Designing a minibinder against a Streptomyces hydrolase

Target, a hydrolase from Streptomyces: MTSSFLILHGWQNHRPEGHWQHWLAGRLTGLGHEVVYPQLPDPDHPELDVWLGEFERHLTTPPRPRIVVAHSLATVTWLHALARGLPGLDTVDRTLLVSPVTVVTDHPEIAGFALPPLTGLTPPSPTRIVAGDDDPYCPEGAQAAYGDPLGITAEVLPGAGHLTPDEGYGPWPSVLEWCLDGETRLRAR

Starting binder: DSEAKLRRLAPFLRYAYRRLIRLMKRLMEAGGGSSEARELMREIMRIMEQMISVMRMIEELMAQ

Here is the predicted structure of the unmutated complex.
Amino acid sequence: MTSSFLILHGWQNHRPEGHWQHWLAGRLTGLGHEVVYPQLPDPDHPELDVWLGEFERHLTTPPRPRIVVAHSLATVTWLHALARGLPGLDTVDRTLLVSPVTVVTDHPEIAGFALPPLTGLTPPSPTRIVAGDDDPYCPEGAQAAYGDPLGITAEVLPGAGHLTPDEGYGPWPSVLEWCLDGETRLRAR
Amino acid sequence: DSEAKLRRLAPFLRYAYRRLIRLMKRLMEAGGGSSEARELMREIMRIMEQMISVMRMIEELMAQ
């Protein structure tokens, strides 16, 4: 059974071959799935409305994604999409938010991604959060910052940092398993 | 709020420094002129940009 995936990278990401998202896109494509893994515009100096526009375009243009996998600044973009009711978001079957970022205002290049209050927001479909317990971009921890306000139990991976290639996140078998079955709990690589 | 920001920024710089060191070790092991070496150089420049921006912010906060 073929499915459709949208894989969204974060800040300063130029889709390097060593990244788990690049690996994941290749594996899903090799299994015959529809995969969109776009280069988001100007990733070193991103603009929120530009990234939201690209997200909306992918959500509303065939083949429309059934599964969204977002990393880092893309998780913040996804949260803006939720807060604004971005068209097409409610047609996604499930979402994985990896390494969500709380400290966008500490970094001038991404300060424009500052989030509104998240209280009262409900994801339109099953949504998982996975993060390292030592992520410097999320010092409060993903559960307190995002899980609690959204009513989601975050999956915490000890020592995973920001889940980048430098932390060993190239091949990441459990994320592929989850993409295929929707049930597998994320594990450290 | 400024004090809380400073407390977050120092640990970030420590993380970035450790990442920079690991990337430089990989660069030294990569073949000169290889595509891996070029990508590693770009990643190094990106993390250095983050560090510089944070150091400027710390400097501004300390001047207040």
């Amino acid at each position: 059974m073929t499915s459709s995936f949208l894989i969204l990278h974060g800040w300063q990401n130029h889709r390097p071959e060593g990244h788990w998202q690049h690996w994941l896109a290749g594996r899903l494509t090799g299994l015959g799935h529809e995969v969109v893994y776009p280069q988001l515009p100007d990733p070193d100096h991103p603009e929120l409305d530009v990234w939201l526009g690209e997200f909306e375009r992918h959500l509303t243009t065939p083949p429309r994604p059934r599964i969204v996998v977002a990393h880092s600044l893309a998780t913040v973009t996804w949260l803006h999409a939720l807060a604004r009711g971005l068209p097409g978001l409610d047609t996604v079957d499930r979402t994985l938010l990896v390494s969500p970022v709380t400290v966008v205002t500490d970094h001038p290049e991404i300060a424009g991604f500052a989030l509104p209050p998240l209280t009262g927001l409900t994801p339109p479909s099953p949504t998982r959060i996975v993060a390292g317990d030592d992520d410097p971009y999320c010092p409060e921890g993903a559960q307190a910052a995002y899980g609690d306000p959204l009513g989601i139990t975050a999956e915490v991976l000890p020592g995973a940092g920001h889940l980048t290639p430098d932390e060993g996140y190239g091949p990441w078998p459990s994320v592929l398993e989850w993409c295929l079955d929707g049930e597998t709990r994320l594990r450290a690589r | 709020d400024s004090e809380a920001k400073l407390r977050r920024l120092a640990p970030f710089l420590r993380y970035a420094y450790r990442r920079l060191i690991r990337l430089m070790k990989r660069l030294m092991e990569a073949g000169g002129g290889s595509s891996e070496a070029r990508e590693l150089m770009r990643e190094i420049m990106r993390i250095m940009e983050q560090m510089i921006s944070v150091m400027r912010m710390i400097e501004e906060l300390m001047a207040q």

All structures and binding effects here are model predictions, and experiments might show something different.

Design 1. Q: Binder R8 forms a salt bridge with target D106 and rests against P139, while binder F12 lies against target H107 and Y137. What do R8A and F12I do? A: Predicted affinity is much lower, and the starting binder remains the parent, the design to build on. No reliable binding position emerges. Losing the charge pair, the aromatic ring or both may be responsible.

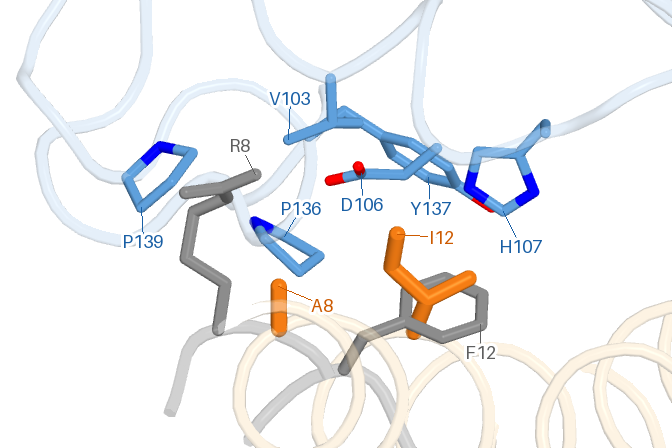
R8A and F12I near target D106, H107, Y137 and P139, with old side chains gray, new ones orange and target residues blue. Throughout, dashed lines are the polar contacts of just the one model drawn; the description keeps to bonds found in a majority of the models.

Design 2. Q: Binder P11 has no stable target contact, while Q50 touches target W11 and Q12 and hydrogen-bonds to Q12 and Y137. What follows from P11V and Q50N? A: Predicted affinity is higher, making this the parent. The shorter N50 keeps the W11 contact and the Q12 bond, and binder R8, Y15 and R19 gain packing against target V103, E167 and T164, respectively. Removing a proline may steady the first helix, though neither replacement is tested alone.

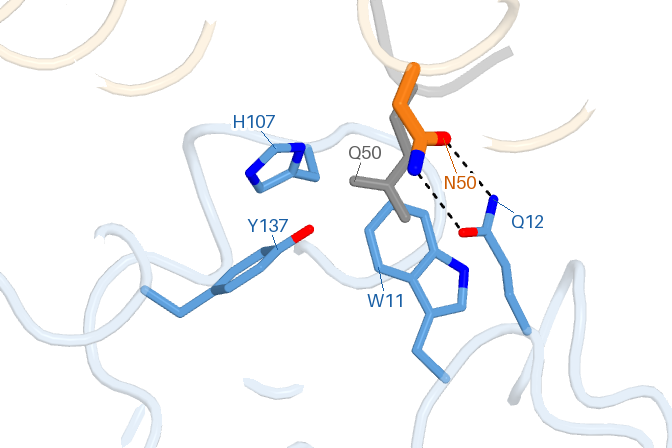
Q50N beside target W11, Q12, H107 and Y137.

Design 3. Q: Binder L23 touches target D166, N50 meets target W11 and Q12, and M57 rests on target D106. How do L23Y, N50Q and M57E fare? A: They lower predicted affinity and are dropped. Y23 adds a hydrogen bond to D166, Q50 regains its bond to target Y137, and E57 lies against target P108. The first helix loses the packing it has just gained, which may outweigh these bonds.

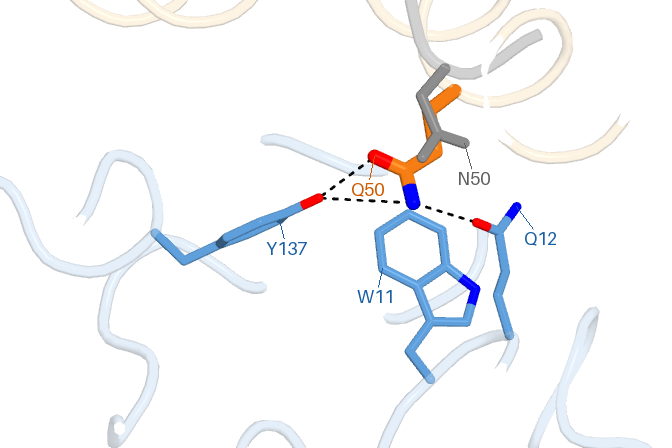
N50Q beside target W11, Q12 and Y137.

Design 4. Q: Binder R8 and R46 form salt bridges with target D106 and D44, E39 meets target P16 and E17, and M57 touches D106. What happens with R8E, E39D, R46E and M57K? A: Predicted affinity is far lower, with no dependable placement on the target. Both arginine replacements put a negative charge where an aspartate is the partner, so repulsion is a plausible cause.

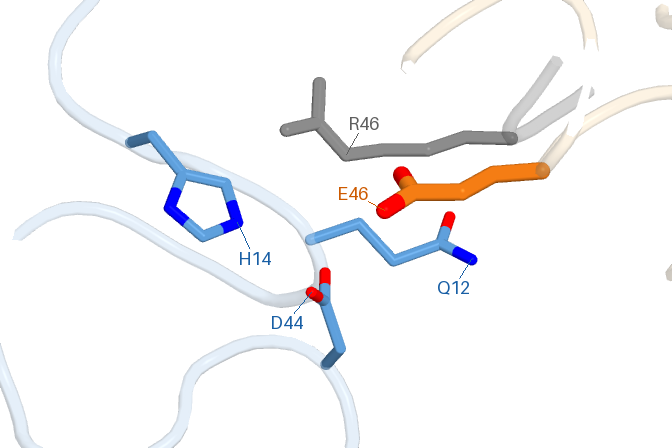
R46E with target Q12, H14 and D44.

Design 5. Q: Binder F12 sits against target H107, P136 and Y137, and L23 against target D166. Binder R26 bonds to the target's P165 backbone, and V54 grazes target D106 and H107. What about F12L, L23M, R26Y and V54A? A: This design has much lower predicted affinity, and its position is uncertain. Losing the ring at 12 or the bond from 26 could contribute, but the effects cannot be separated.

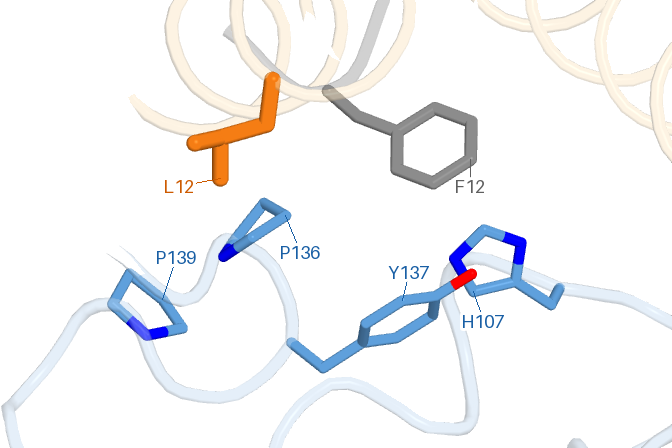
F12L overlaid on the parent's pose, near target H107, P136, Y137 and P139.

Design 6. Q: Binder R22 forms salt bridges with target D166 and E167 and bonds to the D166 backbone, while V54 brushes target D106 and H107. What do R22E and V54I change? A: Predicted affinity is lower. E22 still touches D166 but loses both bridges and the bond, and I54 remains marginal. The likely cause is placing an acid beside two target acids.

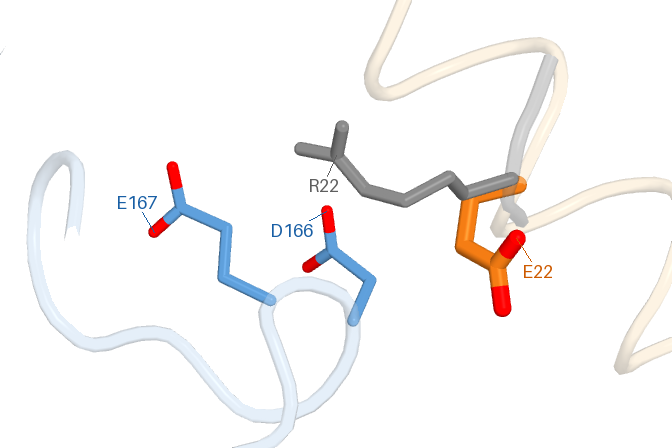
R22E beside target D166 and E167.

Design 7. Q: Binder Y15 lies against target P136 and E167 and hydrogen-bonds to E167 and the H162 backbone, while R22 pairs with target D166 and E167. How do Y15T and R22K compare with the parent? A: Their predicted affinity is much lower, and the model cannot place the binder reliably. Threonine probably lacks the reach of tyrosine, and lysine, although positive, may not reproduce arginine's bonds.

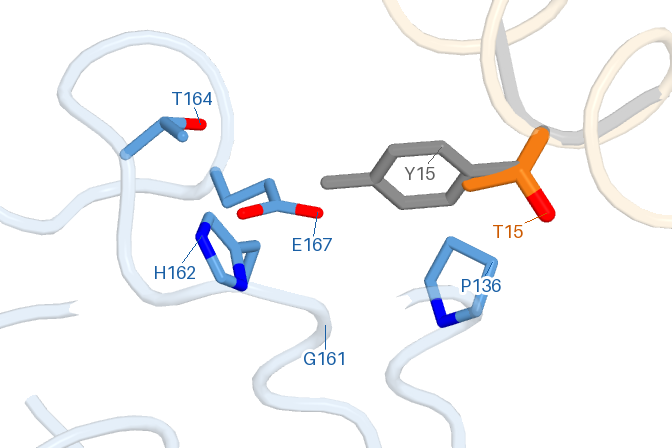
Y15T overlaid on the parent's pose, near target P136, H162, T164 and E167.

Design 8. Q: Binder F12 contacts target H107, P136 and Y137, and R46 engages target Q12, H14 and D44. Binder N50 meets target W11 and Q12, and S53 skims target P108. What comes of F12L, R46L, N50D and S53D? A: Far lower predicted affinity results, without a well-defined complex. Removing an arginine and adding two acids probably suits this acidic surface poorly, and the lost ring may also matter.

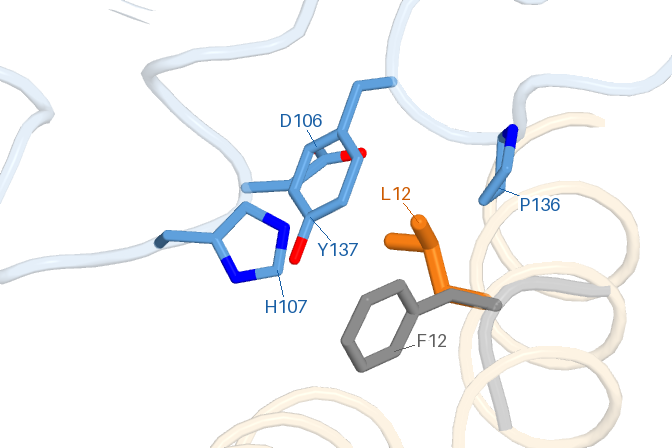
F12L overlaid on the parent's pose, near target D106, H107, P136 and Y137.

Design 9. Q: Binder F12 rests on target H107, P136 and Y137, V54 grazes target D106 and H107, and M57 touches D106. What is the effect of F12I, V54T and M57Q? A: Predicted affinity is much lower. I12 keeps the same partners, T54 has no stable one, and Q57 bonds to the D106 backbone and touches target P108. Binder R22 loses its bridge to target E167, and binder R8 and L9 lose some packing. Other contacts appear, however, so the size of the drop is not well explained.

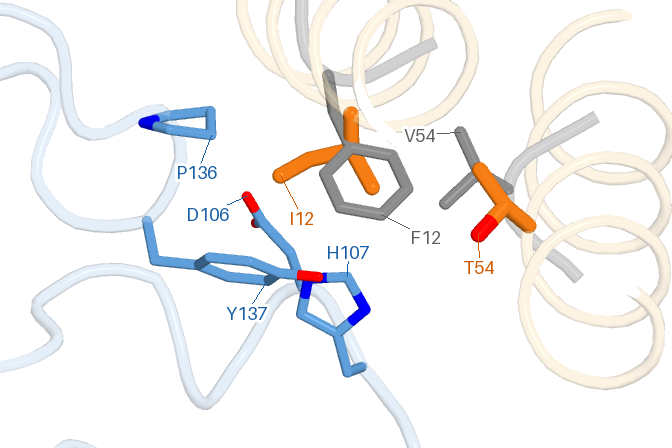
F12I and V54T with target D106, H107, P136 and Y137.

Design 10. Q: Binder R19 and R22 both form salt bridges with target D166, R26 bonds to the target's P165 backbone, and N50 bonds to target Q12. Where do R19F, R22Q, R26H and N50E lead? A: They give far lower predicted affinity and no trustworthy binding position. Stripping three arginines from the helix facing target D166 and E167 probably removes much of the charge attraction.

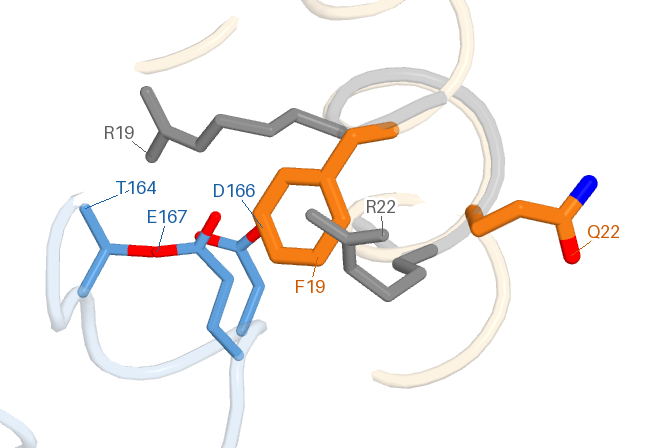
R19F and R22Q overlaid on the parent's pose, near target T164, D166 and E167.

Design 11. Q: Binder L9 touches target D106, and Y15 bonds to target H162 and E167. Binder R26 and N50 bond to target P165 and Q12, respectively. What do L9I, Y15F, R26K and N50Q bring? A: Predicted affinity is lower. I9 loses its contact and F15 keeps only target P136, while K26 pairs with target D166 and Q50 adds contacts with target Y137. The missing tyrosine hydroxyl may matter, as may the loss of binder R19's bridge to D166.

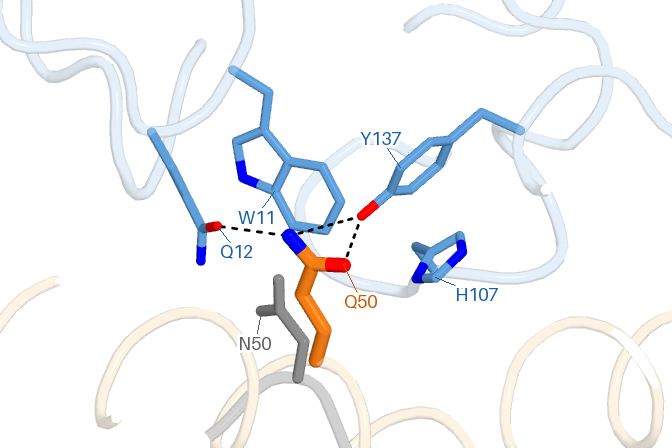
N50Q with target W11, Q12, H107 and Y137.

Design 12. Q: Binder R8 pairs with target D106, R26 bonds to target P165, E39 meets target P16 and E17, and V54 brushes target D106 and H107. How does the binder respond to R8W, R26K, E39M and V54T? A: Its predicted affinity is much lower, so design 2 is still the parent. The binding position is unresolved. Tryptophan cannot form the salt bridge at 8, which is one possible cause among several.

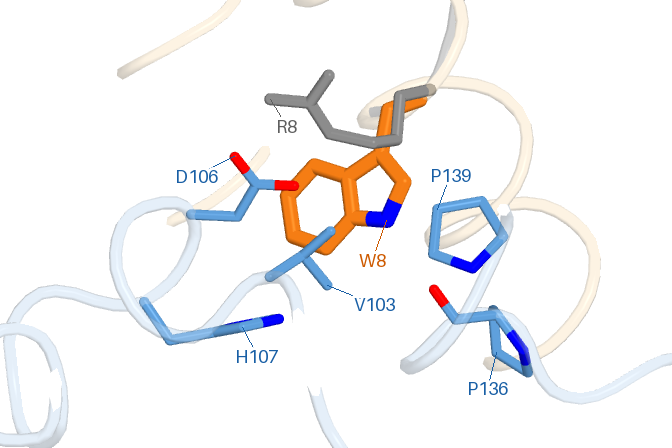
R8W overlaid on the parent's pose, near target V103, D106 and P139.

Design 13. Q: Binder A16, M48 and E49 have no stable target contacts in the parent. What happens with A16L, M48K and E49K? A: Predicted affinity is higher, and this becomes the parent. The new residues also lack stable target contacts. Binder K5 now touches target D106 and E39 adds a bond to the target's G18 backbone, while some packing elsewhere is lost. Contacts offer no clear explanation, but added positive charge may attract the acidic site from a distance.

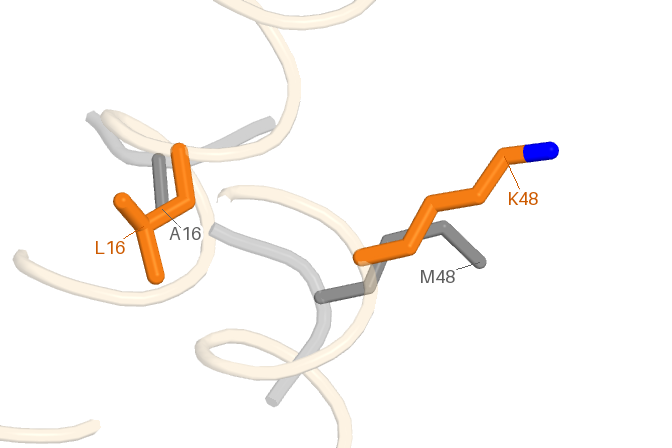
A16L and M48K, with no target residue close enough to be drawn.

Design 14. Q: Binder K5 touches target D106, F12 lies on target H107, P136 and Y137, R19 pairs with target D166, and R26 bonds to target P165. What follows from K5E, F12L, R19F and R26I? A: Predicted affinity is far lower than the parent's, and no reliable complex emerges. Removing three positive side chains and adding an acid near D106 is a likely cause, though F12L may contribute.

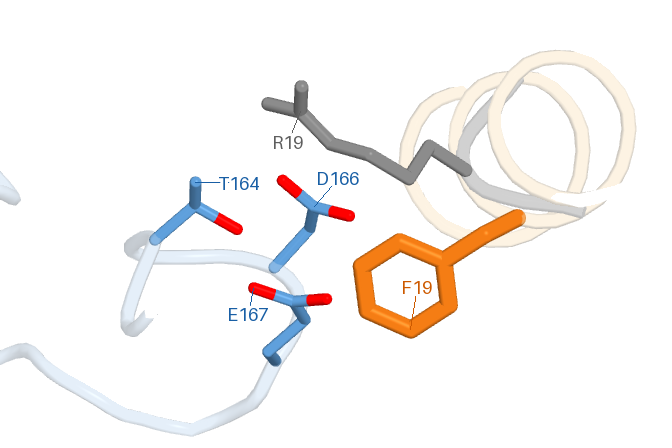
R19F overlaid on the parent's pose, near target T164, D166 and E167.

Design 15. Q: Binder Y15 rests against target P136 and E167 and bonds to E167, while M57 only skims target D106, H107 and P108. What do Y15S and M57H do? A: They leave predicted affinity much lower. S15 keeps only P136, and H57 touches P108. Serine seems too short to carry its hydroxyl to E167, consistent with the losses in designs carrying threonine or phenylalanine here.

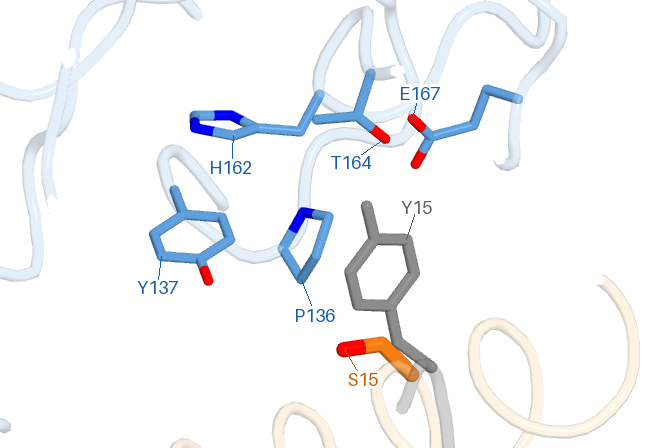
Y15S with target P136, Y137, H162, T164 and E167.

Design 16. Q: Binder R7 and M24 have no stable target contacts. Binder F12 lies on target H107, P136 and Y137, and R19 touches target T164 and pairs with D166. How do R7K, F12M, R19K and M24Q fare? A: Predicted affinity is higher, and all four are kept. M12 retains P136 and Y137, while K19 preserves the salt bridge and hydrogen-bonds to T164. That bond may help, and flexible methionine may fit better than branched leucine or isoleucine, but no single replacement can be credited.

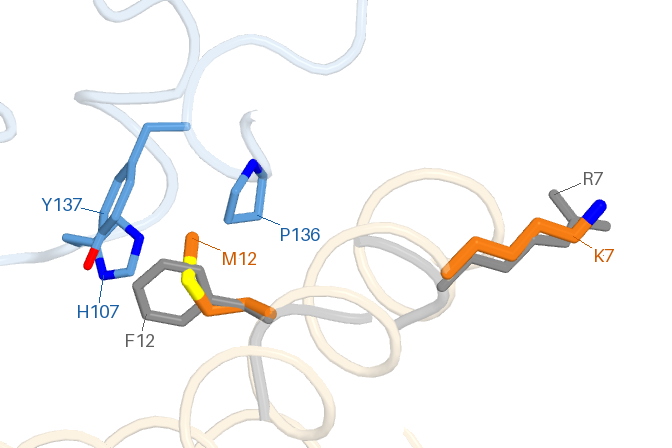
F12M and R7K, with target H107, P136 and Y137.

Design 16 is the best overall, with much higher predicted affinity than the start and a confidently modelled interface. It carries R7K, P11V, F12M, A16L, R19K, M24Q, M48K, E49K and Q50N.

Final binder: DSEAKLKRLAVMLRYLYRKLIRLQKRLMEAGGGSSEARELMREIMRIKKNMISVMRMIEELMAQ

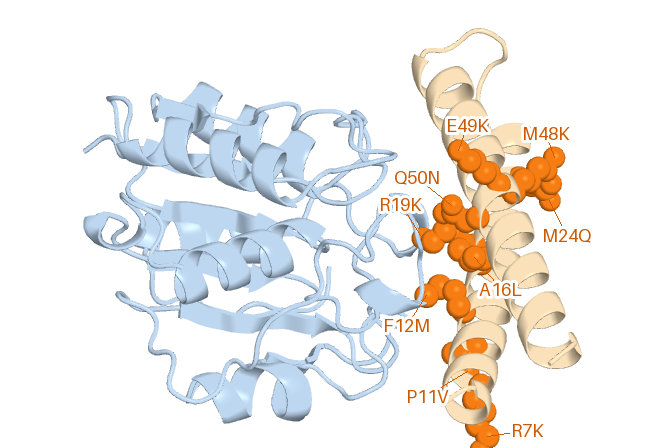
The final complex, with the target pale blue, the binder pale orange and side chains that differ from the start as orange spheres.

The predictions favor a binder whose first helix presents positive side chains to the target's acids: arginine at 8 and lysine at 5 beside D106, and lysine or arginine at 19 and arginine at 22 beside D166. Between these groups, they favor methionine or phenylalanine at 12 against target P136 and Y137, and tyrosine at 15, which both lies against P136 and bonds to target E167. Binder L23 and R26 extend this face along target D166 and P165. On the second helix, E39 bonds to the target backbone at E17 and G18, while R46 and N50 bond to target Q12.

The predictions disfavor acids at binder positions 8, 22 and 46, removal of the positive cluster facing D166, leucine or isoleucine at 12, and loss of the tyrosine at 15. Every design changes several residues at once, so these preferences for single positions remain inferences.